Recognition of a hydrolase surface loop by an antibody Fv

A glutamate stands on a loop just past the end of a helix, with a glycine close by and several arginines around it. It marks the center of the site on the target, an AB hydrolase-1 domain-containing protein from Phytohabitans suffuscus.

The target sequence, possibly a single domain of the protein, is: MTLPNGRTLAYTDVGAPGGAPVLYFHGAPTSRLDLVPWDNELARMGLRVFSPDRPGYGRSTPLPGRRLEDWPADVAALADRLGLERFAVVGYSSGGPYAVACATMLPGRVAAAGVVAGVTDMTWAPPGRVSKSARPS

The starting Fv is: VH: EVQLVESGGGLVQPGGSLRLSCAASGYDFGDHFINWVRQAPGKGLEWVGWISPYSGRTTYAADFKRRFTFSLDTSKSTAYLQMNSLRAEDTAVYYCAKRPESDGWYRNYFGVWGQGTLVTVSS VL: DIQLTQSPSSLSASVGDRVTITCSASQDINSILNWYQQKPGKAPKVLIYFASTLESGVPSRFSGSGSGTDFTLTISSLQPEDFATYYCQQMLEVPWTFGQGTKVEIK

The predicted pose of the binder on its target:
Amino acid sequence: MTLPNGRTLAYTDVGAPGGAPVLYFHGAPTSRLDLVPWDNELARMGLRVFSPDRPGYGRSTPLPGRRLEDWPADVAALADRLGLERFAVVGYSSGGPYAVACATMLPGRVAAAGVVAGVTDMTWAPPGRVSKSARPS
Amino acid sequence: EVQLVESGGGLVQPGGSLRLSCAASGYDFGDHFINWVRQAPGKGLEWVGWISPYSGRTTYAADFKRRFTFSLDTSKSTAYLQMNSLRAEDTAVYYCAKRPESDGWYRNYFGVWGQGTLVTVSS
Amino acid sequence: DIQLTQSPSSLSASVGDRVTITCSASQDINSILNWYQQKPGKAPKVLIYFASTLESGVPSRFSGSGSGTDFTLTISSLQPEDFATYYCQQMLEVPWTFGQGTKVEIK
């Protein structure tokens, strides 16, 4: 999508189309494609997961001089475009502070917030899952 | 009982202005966006836009951005639609609508509607 | 913007008939499609959401199917209270859009 300031915010939409909406914030150096291999599992959990590229990752426009508190505005614009009045946020690793910023600055929009510091079994995930998709950054 | 009640409709001349009210009751006013939907006589439904009673954020369908303004009085649990520079094609029944109650925060349909208020723009 | 086209625009039917109404979207909307019933002088009332999920209190003679761009509302045995106008609506992305409506009349 194109943000109100003309920047591009790219995202993926996976899981159950009628499921509970979750915004997932990727860690470095990954992208909006982190959860694409998990599409079927997310659908079985009754979740609809939107995974935006953070500024300067994947296909999202960079934001020079960005601060963490700038992110909730981008998330609100995406949620407005998608018609999400309320949603959960989850941040993985370096995406965690982005989830916390949304929960702090969008309290009327964020229904739940989670931070995943890391998953031991996830460290063996083949790079091909990520590299099968376009990953500019 | 969760209710939305529109008021303020009436007859107005072209170029005139009118303010509609949407009074909400039976739920926490901050929990749901208030949507405005209109229906011209004998025609279909057209989404006008929404306002968040929590943050005051607004979104308008493109045709309404310059002439219509949403506002709130949170102390009265009421949303307003200010219509300016009215035209004959703005003649319609105006509804406010919202999603179902809070335990279904992800249900994506208009579960609660007001009865509507008629706006007639005629010379 | 996502355009929704309903077919037919109107139909005449008798009590007990099976009625089928279609809705076509201008782009893939997955299953984010709702069906509303509207009687004269009344606000719309939701029947079906997420293409096929029946709202609580809505009679089981109503059903919805489809995904992607093509959707169907079916009334298996039309009742006297079912003579109304029916609208499909997408809520995948703003602006929310409705089909033009299908009026179901007594034959």
């Amino acid at each position: 999508m194109t943000l109100p300031n003309g920047r591009t915010l790219a995202y993926t939409d996976v899981g159950a189309p009628g499921g509970a909406p979750v915004l997932y914030f990727h860690g470095a150096p990954t992208s909006r494609l982190d959860l694409v291999p998990w599409d079927n599992e997310l659908a079985r959990m009754g979740l609809r997961v939107f995974s935006p590229d953070r500024p300067g990752y994947g296909r999202s426009t960079p934001l020079p001089g960005r601060r963490l508190e700038d992110w909730p505005a981008d998330v609100a614009a995406l949620a407005d475009r998608l018609g999400l009045e309320r949603f959960a946020v989850v941040g993985y690793s370096s995406g965690g502070p982005y989830a916390v910023a949304c929960a702090t600055m969008l309290p009327g929009r964020v229904a739940a917030a989670g931070v995943v510091a890391g998953v031991t079994d996830m460290t063996w995930a083949p790079p091909g899952r990520v590299s099968k998709s376009a990953r500019p950054s | 009982e969760v209710q939305l009640v529109e008021s303020g409709g009436g007859l107005v001349q072209p170029g005139g202005s009118l303010r509609l009210s949407c009074a909400a009751s039976g739920y926490d006013f901050g929990d749901h966006f208030i949507n405005w939907v209109r229906q011209a006589p004998g025609k279909g439904l057209e989404w006008v836009g929404w306002i968040s009673p929590y943050s005051g954020r607004t979104t308008y369908a493109a045709d309404f951005k310059r002439r219509f303004t949403f506002s709130l009085d949170t102390s009265k649990s009421t949303a307003y639609l200010q219509m300016n520079s009215l035209r004959a094609e703005d003649t319609a029944v105006y509804y406010c609508a919202k999603r179902p109650e809070s335990d279904g925060w992800y249900r994506n349909y208009f579960g609660v509607w007001g009865q509507g208020t008629l706006v007639t723009v005629s010379s | 913007d996502i355009q929704l086209t309903q077919s037919p625009s109107s139909l005449s039917a008798s009590v007990g008939d099976r009625v089928t109404i279609t809705c076509s979207a201008s782009q893939d909307i997955n299953s984010i499609l709702n069906w509303y019933q509207q009687k004269p002088g009344k606000a719309p009332k939701v029947l079906i959401y997420f293409a096929s999920t029946l709202e609580s209190g809505v009679p089981s003679r109503f059903s919805g199917s489809g995904s992607g761009t093509d959707f169907t509302l079916t009334i298996s045995s039309l009742q006297p209270e079912d003579f109304a106008t029916y609208y499909c609506q997408q809520m995948l992305e703003v602006p929310w859009t409705f089909g033009q409506g299908t009026k179901v009349e007594i034959k």

Binder residues are labeled VH or VL, and unlabeled residues belong to the target. Numbering is sequential along each chain and follows no antibody scheme. All structures and binding outcomes here are computed predictions, not measurements.

At the start, VH surrounds that glutamate, E85, and reaches D80, R86 and P21. VL covers P17, G18 and R81, and both chains meet at G83. Each candidate makes one replacement in the current lead, initially the starting Fv, and is compared with it.

The first candidate changes M to L at position 91 of VL, in CDR-L3, where the methionine only grazes L82. It ranks worse and is dropped. The calculation cannot place it reliably on the target, and so faint a contact does not explain the loss.

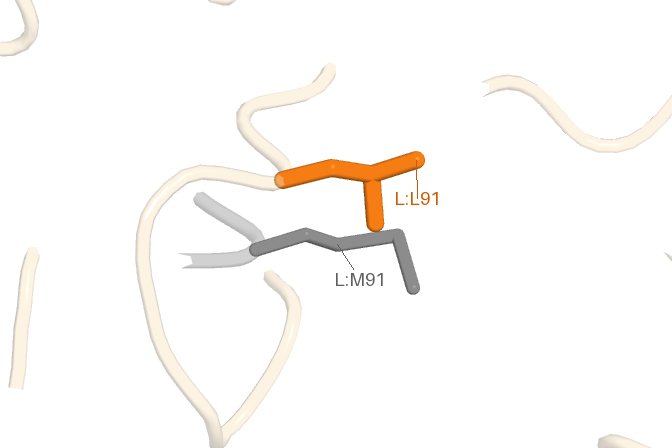
M to L at VL position 91, with the old side chain gray and the new one orange; target residues, blue in close-ups, are too distant to appear here. Each close-up shows one of several predicted models, with close polar atoms joined by dashes; some don't hold up in repeat predictions, and the text doesn't count them.

In CDR-H3, VH Y106 rests against A20 and P21. Changing Y to H at position 106 is disfavored by the calculation, and tyrosine stays. No dependable binding geometry emerges. The smaller, more polar ring may cover this nonpolar patch less well.

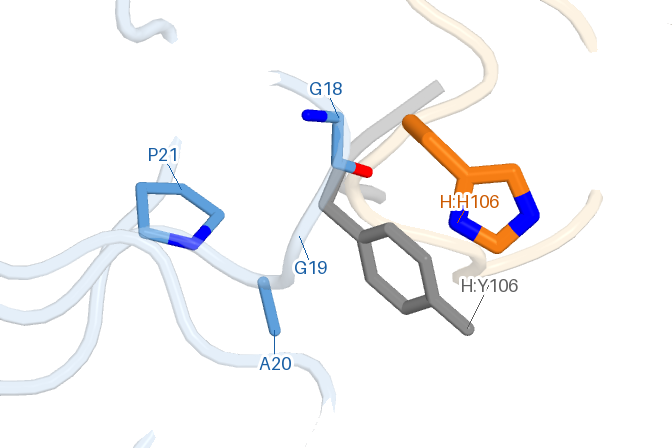
Y to H at VH position 106, overlaid on the earlier pose beside G18, G19, A20 and P21.

VH F33, in CDR-H1, lies against E85 and hydrogen bonds to it through the backbone. The candidate with F to Y at position 33 comes out behind in the prediction and is set aside. Its placement is uncertain, but the added hydroxyl perhaps lacks room or a suitable partner.

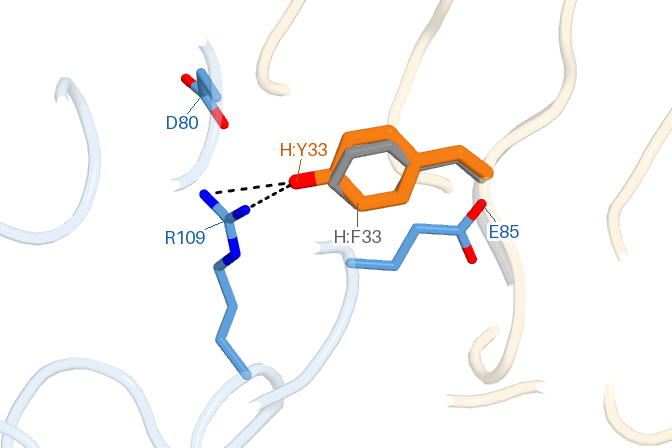
F to Y at VH position 33, with D80, E85 and R109.

The next replacement is R to K at position 99 of VH, in CDR-H3. The arginine packs against E85, forms a salt bridge with it and hydrogen bonds to the G83 backbone. This candidate ranks better and becomes the current lead. Lysine retains the packing and the hydrogen bond but not the salt bridge, so the contacts do not explain the gain. A slimmer cation may simply fit more easily.

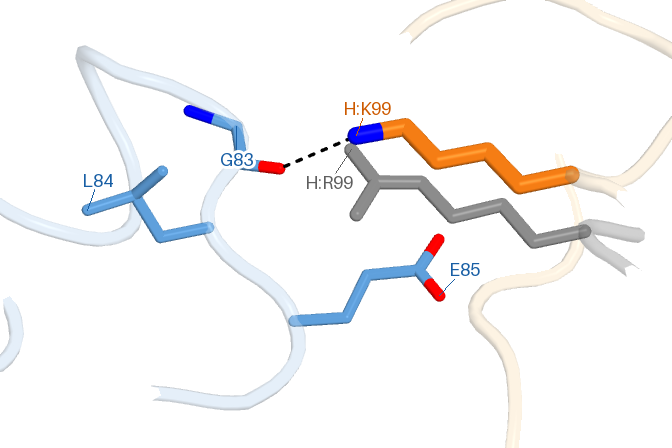
R to K at VH position 99, with G83, L84 and E85.

Changing F to L at position 33 of VH exchanges the ring that rests on E85 for a branched aliphatic group. The candidate ranks far worse and is discarded. It yields no trustworthy model of the complex. Together with the tyrosine result, this suggests a space closely matched to a flat, unsubstituted ring.

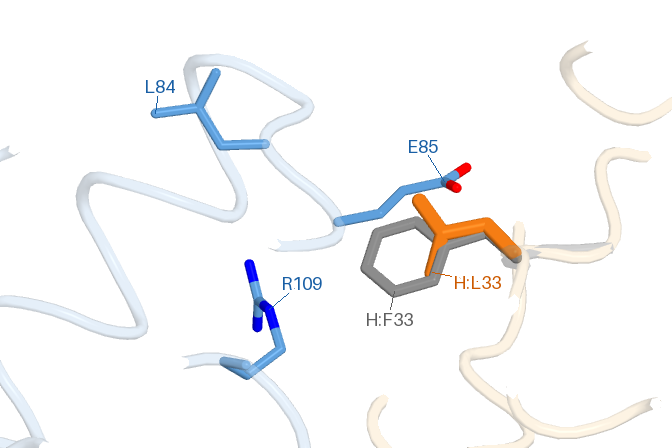
F to L at VH position 33, overlaid on the earlier pose beside L84, E85 and R109.

In the current lead, VL I32 of CDR-L1 touches P17 and R48. Replacing it, I to W at position 32, is predicted to be strongly deleterious, so isoleucine remains. The Fv no longer finds a well-defined position, possibly because the indole is too bulky for this gap.

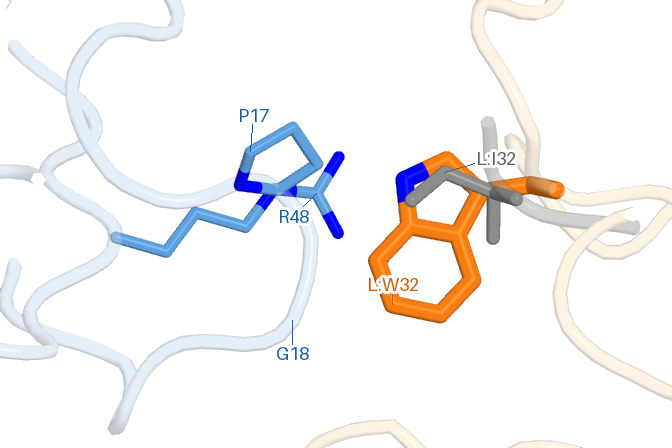
I to W at VL position 32, with P17, G18 and R48.

VL V94, in CDR-L3, lies against R81 near the end of the helix, and their backbones are hydrogen bonded. The change of V to T at position 94 is favored by the calculation and carried forward. The earlier contacts persist, the new hydroxyl bonds to the R81 backbone, and the threonine backbone also engages the R81 side chain. Threonine probably helps by adding a polar group within nearly the same shape as valine.

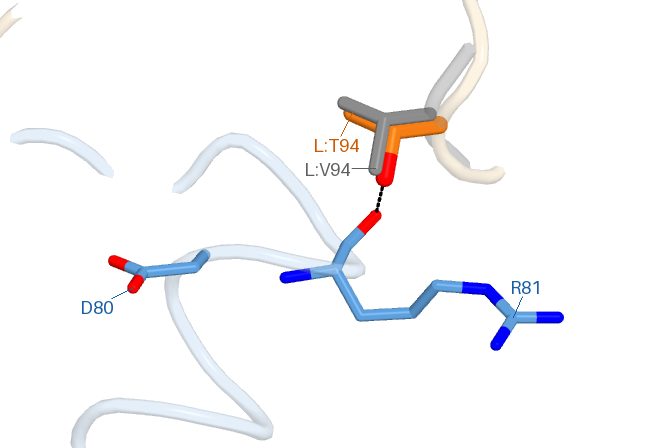
V to T at VL position 94, with D80 and R81.

In the same loop, VL L92 only brushes D13, R48 and L82. With L to D at position 92, the candidate comes out ahead in the prediction and takes over as the current lead. The aspartate forms a salt bridge with R48, and elsewhere VH R57 gains packing against D80. The new ion pair seems to outweigh any repulsion from nearby D13.

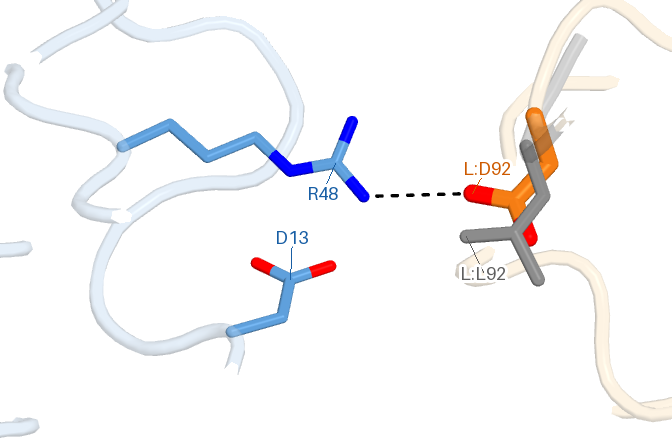
L to D at VL position 92, with D13 and R48.

Another CDR-L3 candidate changes W to R at position 96 of VL, where the indole covers G83. The replacement is predicted to be beneficial and is kept. Arginine still lies on G83 and also hydrogen bonds to its backbone, while VH K99 gives up its own bond there and VH W50 gains contact with E85. Glycine leaves its backbone accessible, which plausibly suits a long hydrogen bond donor.

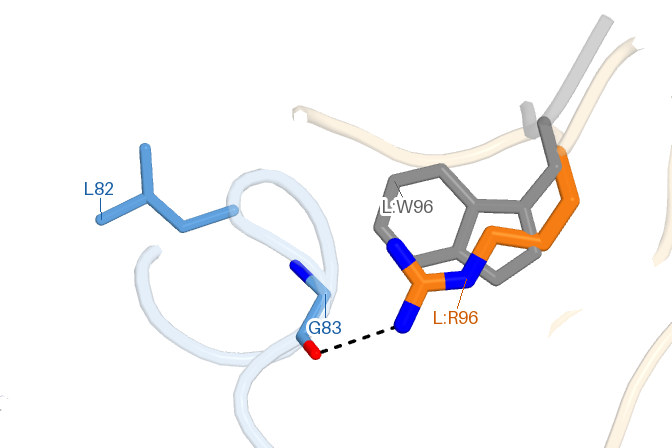
W to R at VL position 96, with L82 and G83.

VL E93, also in CDR-L3, forms a salt bridge with R81. Removing its charge, E to Q at position 93, is predicted to be neutral, and the current lead keeps glutamate. Glutamine packs against R81 instead. The ion pair apparently adds little, as is common when water competes for charged groups.

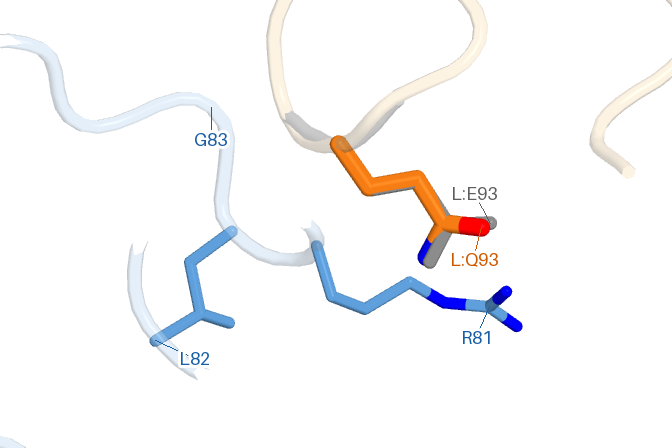
E to Q at VL position 93, with R81, L82 and G83.

In CDR-H2, VH W50 spans D80, G83 and E85. The change of W to Y at position 50 is heavily disfavored by the calculation and is not adopted. Tyrosine still touches D80 and G83 and hydrogen bonds to their backbones, but loses E85. VH H32 picks up E85 and VH F33 reaches G83, while VL E93 loses its salt bridge and VL T94 loses a bond it has by now formed to the D80 backbone. The broad indole may maintain a fit that new hydrogen bonds cannot make up for.

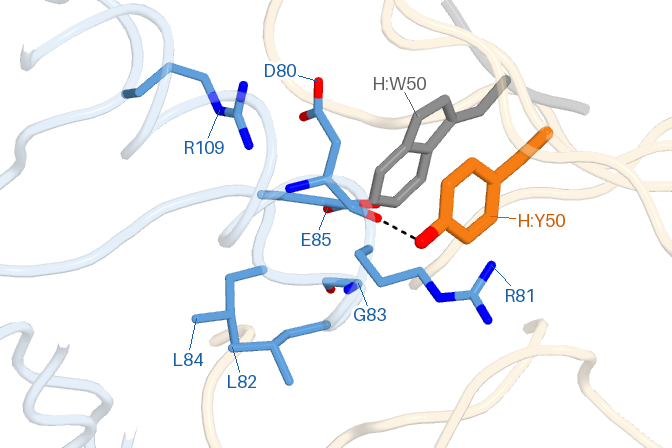
W to Y at VH position 50, with the stretch from D80 to E85 and with R109.

VH W105, in CDR-H3, spreads over A20, P21, R86, F87 and A111. The candidate with W to Q at position 105 ranks about the same, leaving the current lead in place. Glutamine makes no lasting target contact and VL N30 leaves P17, but VH Y106 settles onto G19, A20 and P21. The neighboring ring probably compensates for the missing one.

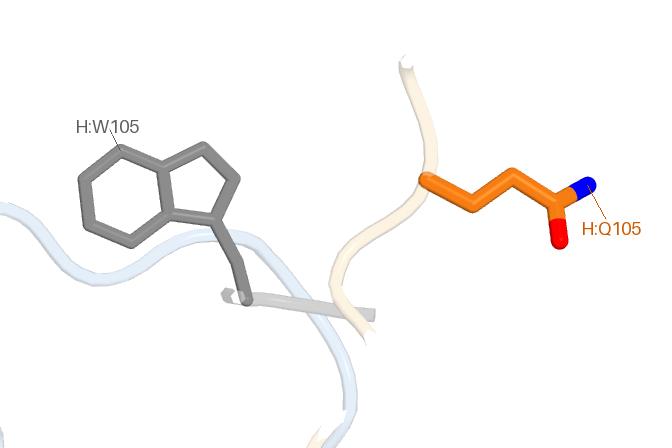
W to Q at VH position 105, with the old binder overlaid on the new pose and no target residue near enough to draw.

The next candidate changes T to R at position 94 of VL, where threonine bonds to the backbones of D80 and R81. It comes out far behind in the prediction, and threonine is retained. No reliable complex is obtained. Since both valine and threonine are accommodated, arginine is likely too long, and its charge may also repel R81.

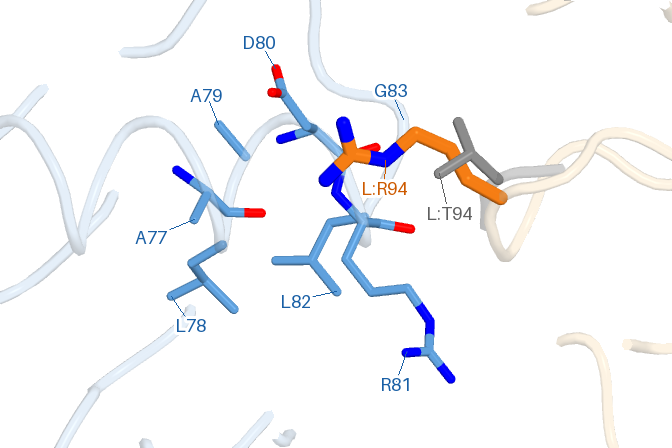
T to R at VL position 94, overlaid on the earlier pose beside residues A77 to G83.

VH T59, in CDR-H2, makes only glancing contact with D80. With T to R at position 59, the candidate ranks worse and is not kept. Arginine packs against D80 without forming a salt bridge and comes close to R81. VL T94 regains a bond to the R81 backbone, but VH W50 loses E85. Repulsion from R81 or the lost packing could account for the result.

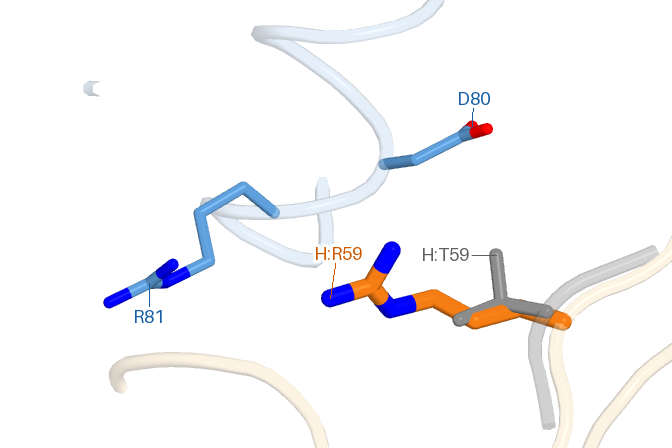
T to R at VH position 59, with D80 and R81.

Changing K to M at position 99 of VH puts an uncharged chain of similar size where lysine lies against E85. The replacement is predicted to be deleterious, and lysine stays. Methionine still touches E85, but VH W105 loses A20, P21 and R86, while VH Y106 gains P21 and a bond to the E85 backbone. A positive charge here may complement E85 even without a salt bridge, or may help hold CDR-H3 in shape.

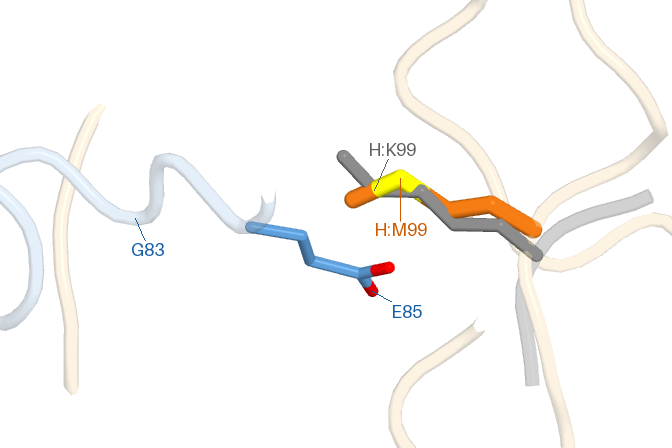
K to M at VH position 99, with G83 and E85.

The best design overall carries lysine at VH 99, aspartate at VL 92, threonine at VL 94 and arginine at VL 96. It ranks far better than the starting Fv, and its interface is predicted with confidence.

Its sequence is: VH: EVQLVESGGGLVQPGGSLRLSCAASGYDFGDHFINWVRQAPGKGLEWVGWISPYSGRTTYAADFKRRFTFSLDTSKSTAYLQMNSLRAEDTAVYYCAKKPESDGWYRNYFGVWGQGTLVTVSS VL: DIQLTQSPSSLSASVGDRVTITCSASQDINSILNWYQQKPGKAPKVLIYFASTLESGVPSRFSGSGSGTDFTLTISSLQPEDFATYYCQQMDETPRTFGQGTKVEIK

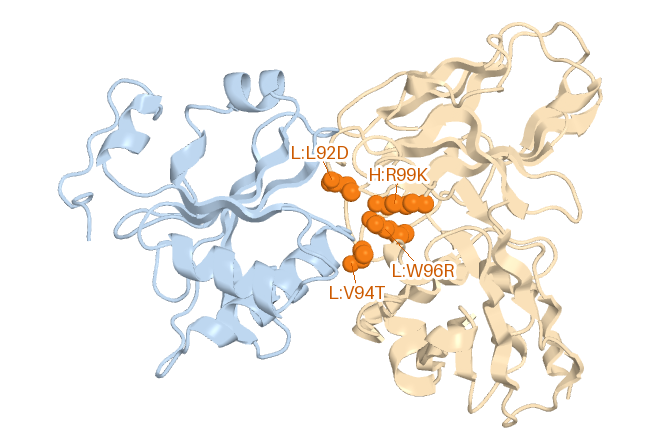
The final complex, with the target pale blue, the binder pale orange and the side chains that differ from the start as orange spheres.

The predictions favor a binder that encloses the stretch from D80 to E85 with aromatic side chains from VH and polar ones from VL. Around E85, they prefer phenylalanine at VH 33, tryptophan at VH 50 and lysine at VH 99. In CDR-L3, they reward hydrogen bonds to the target backbone, from a compact threonine at VL 94 and an arginine at VL 96, along with an aspartate at VL 92 facing R48. VL 93 and VH 105 each tolerate glutamate, despite the salt bridge and broad packing of their original residues.

The calculation disfavors reshaping the rings at VH 33, 50 and 106, adding bulk at VL 32 or 94, placing arginine near R81, removing the charge at VH 99 and putting leucine at VL 91. What it favors at this site is well-placed polar groups added around aromatic packing that stays intact near E85.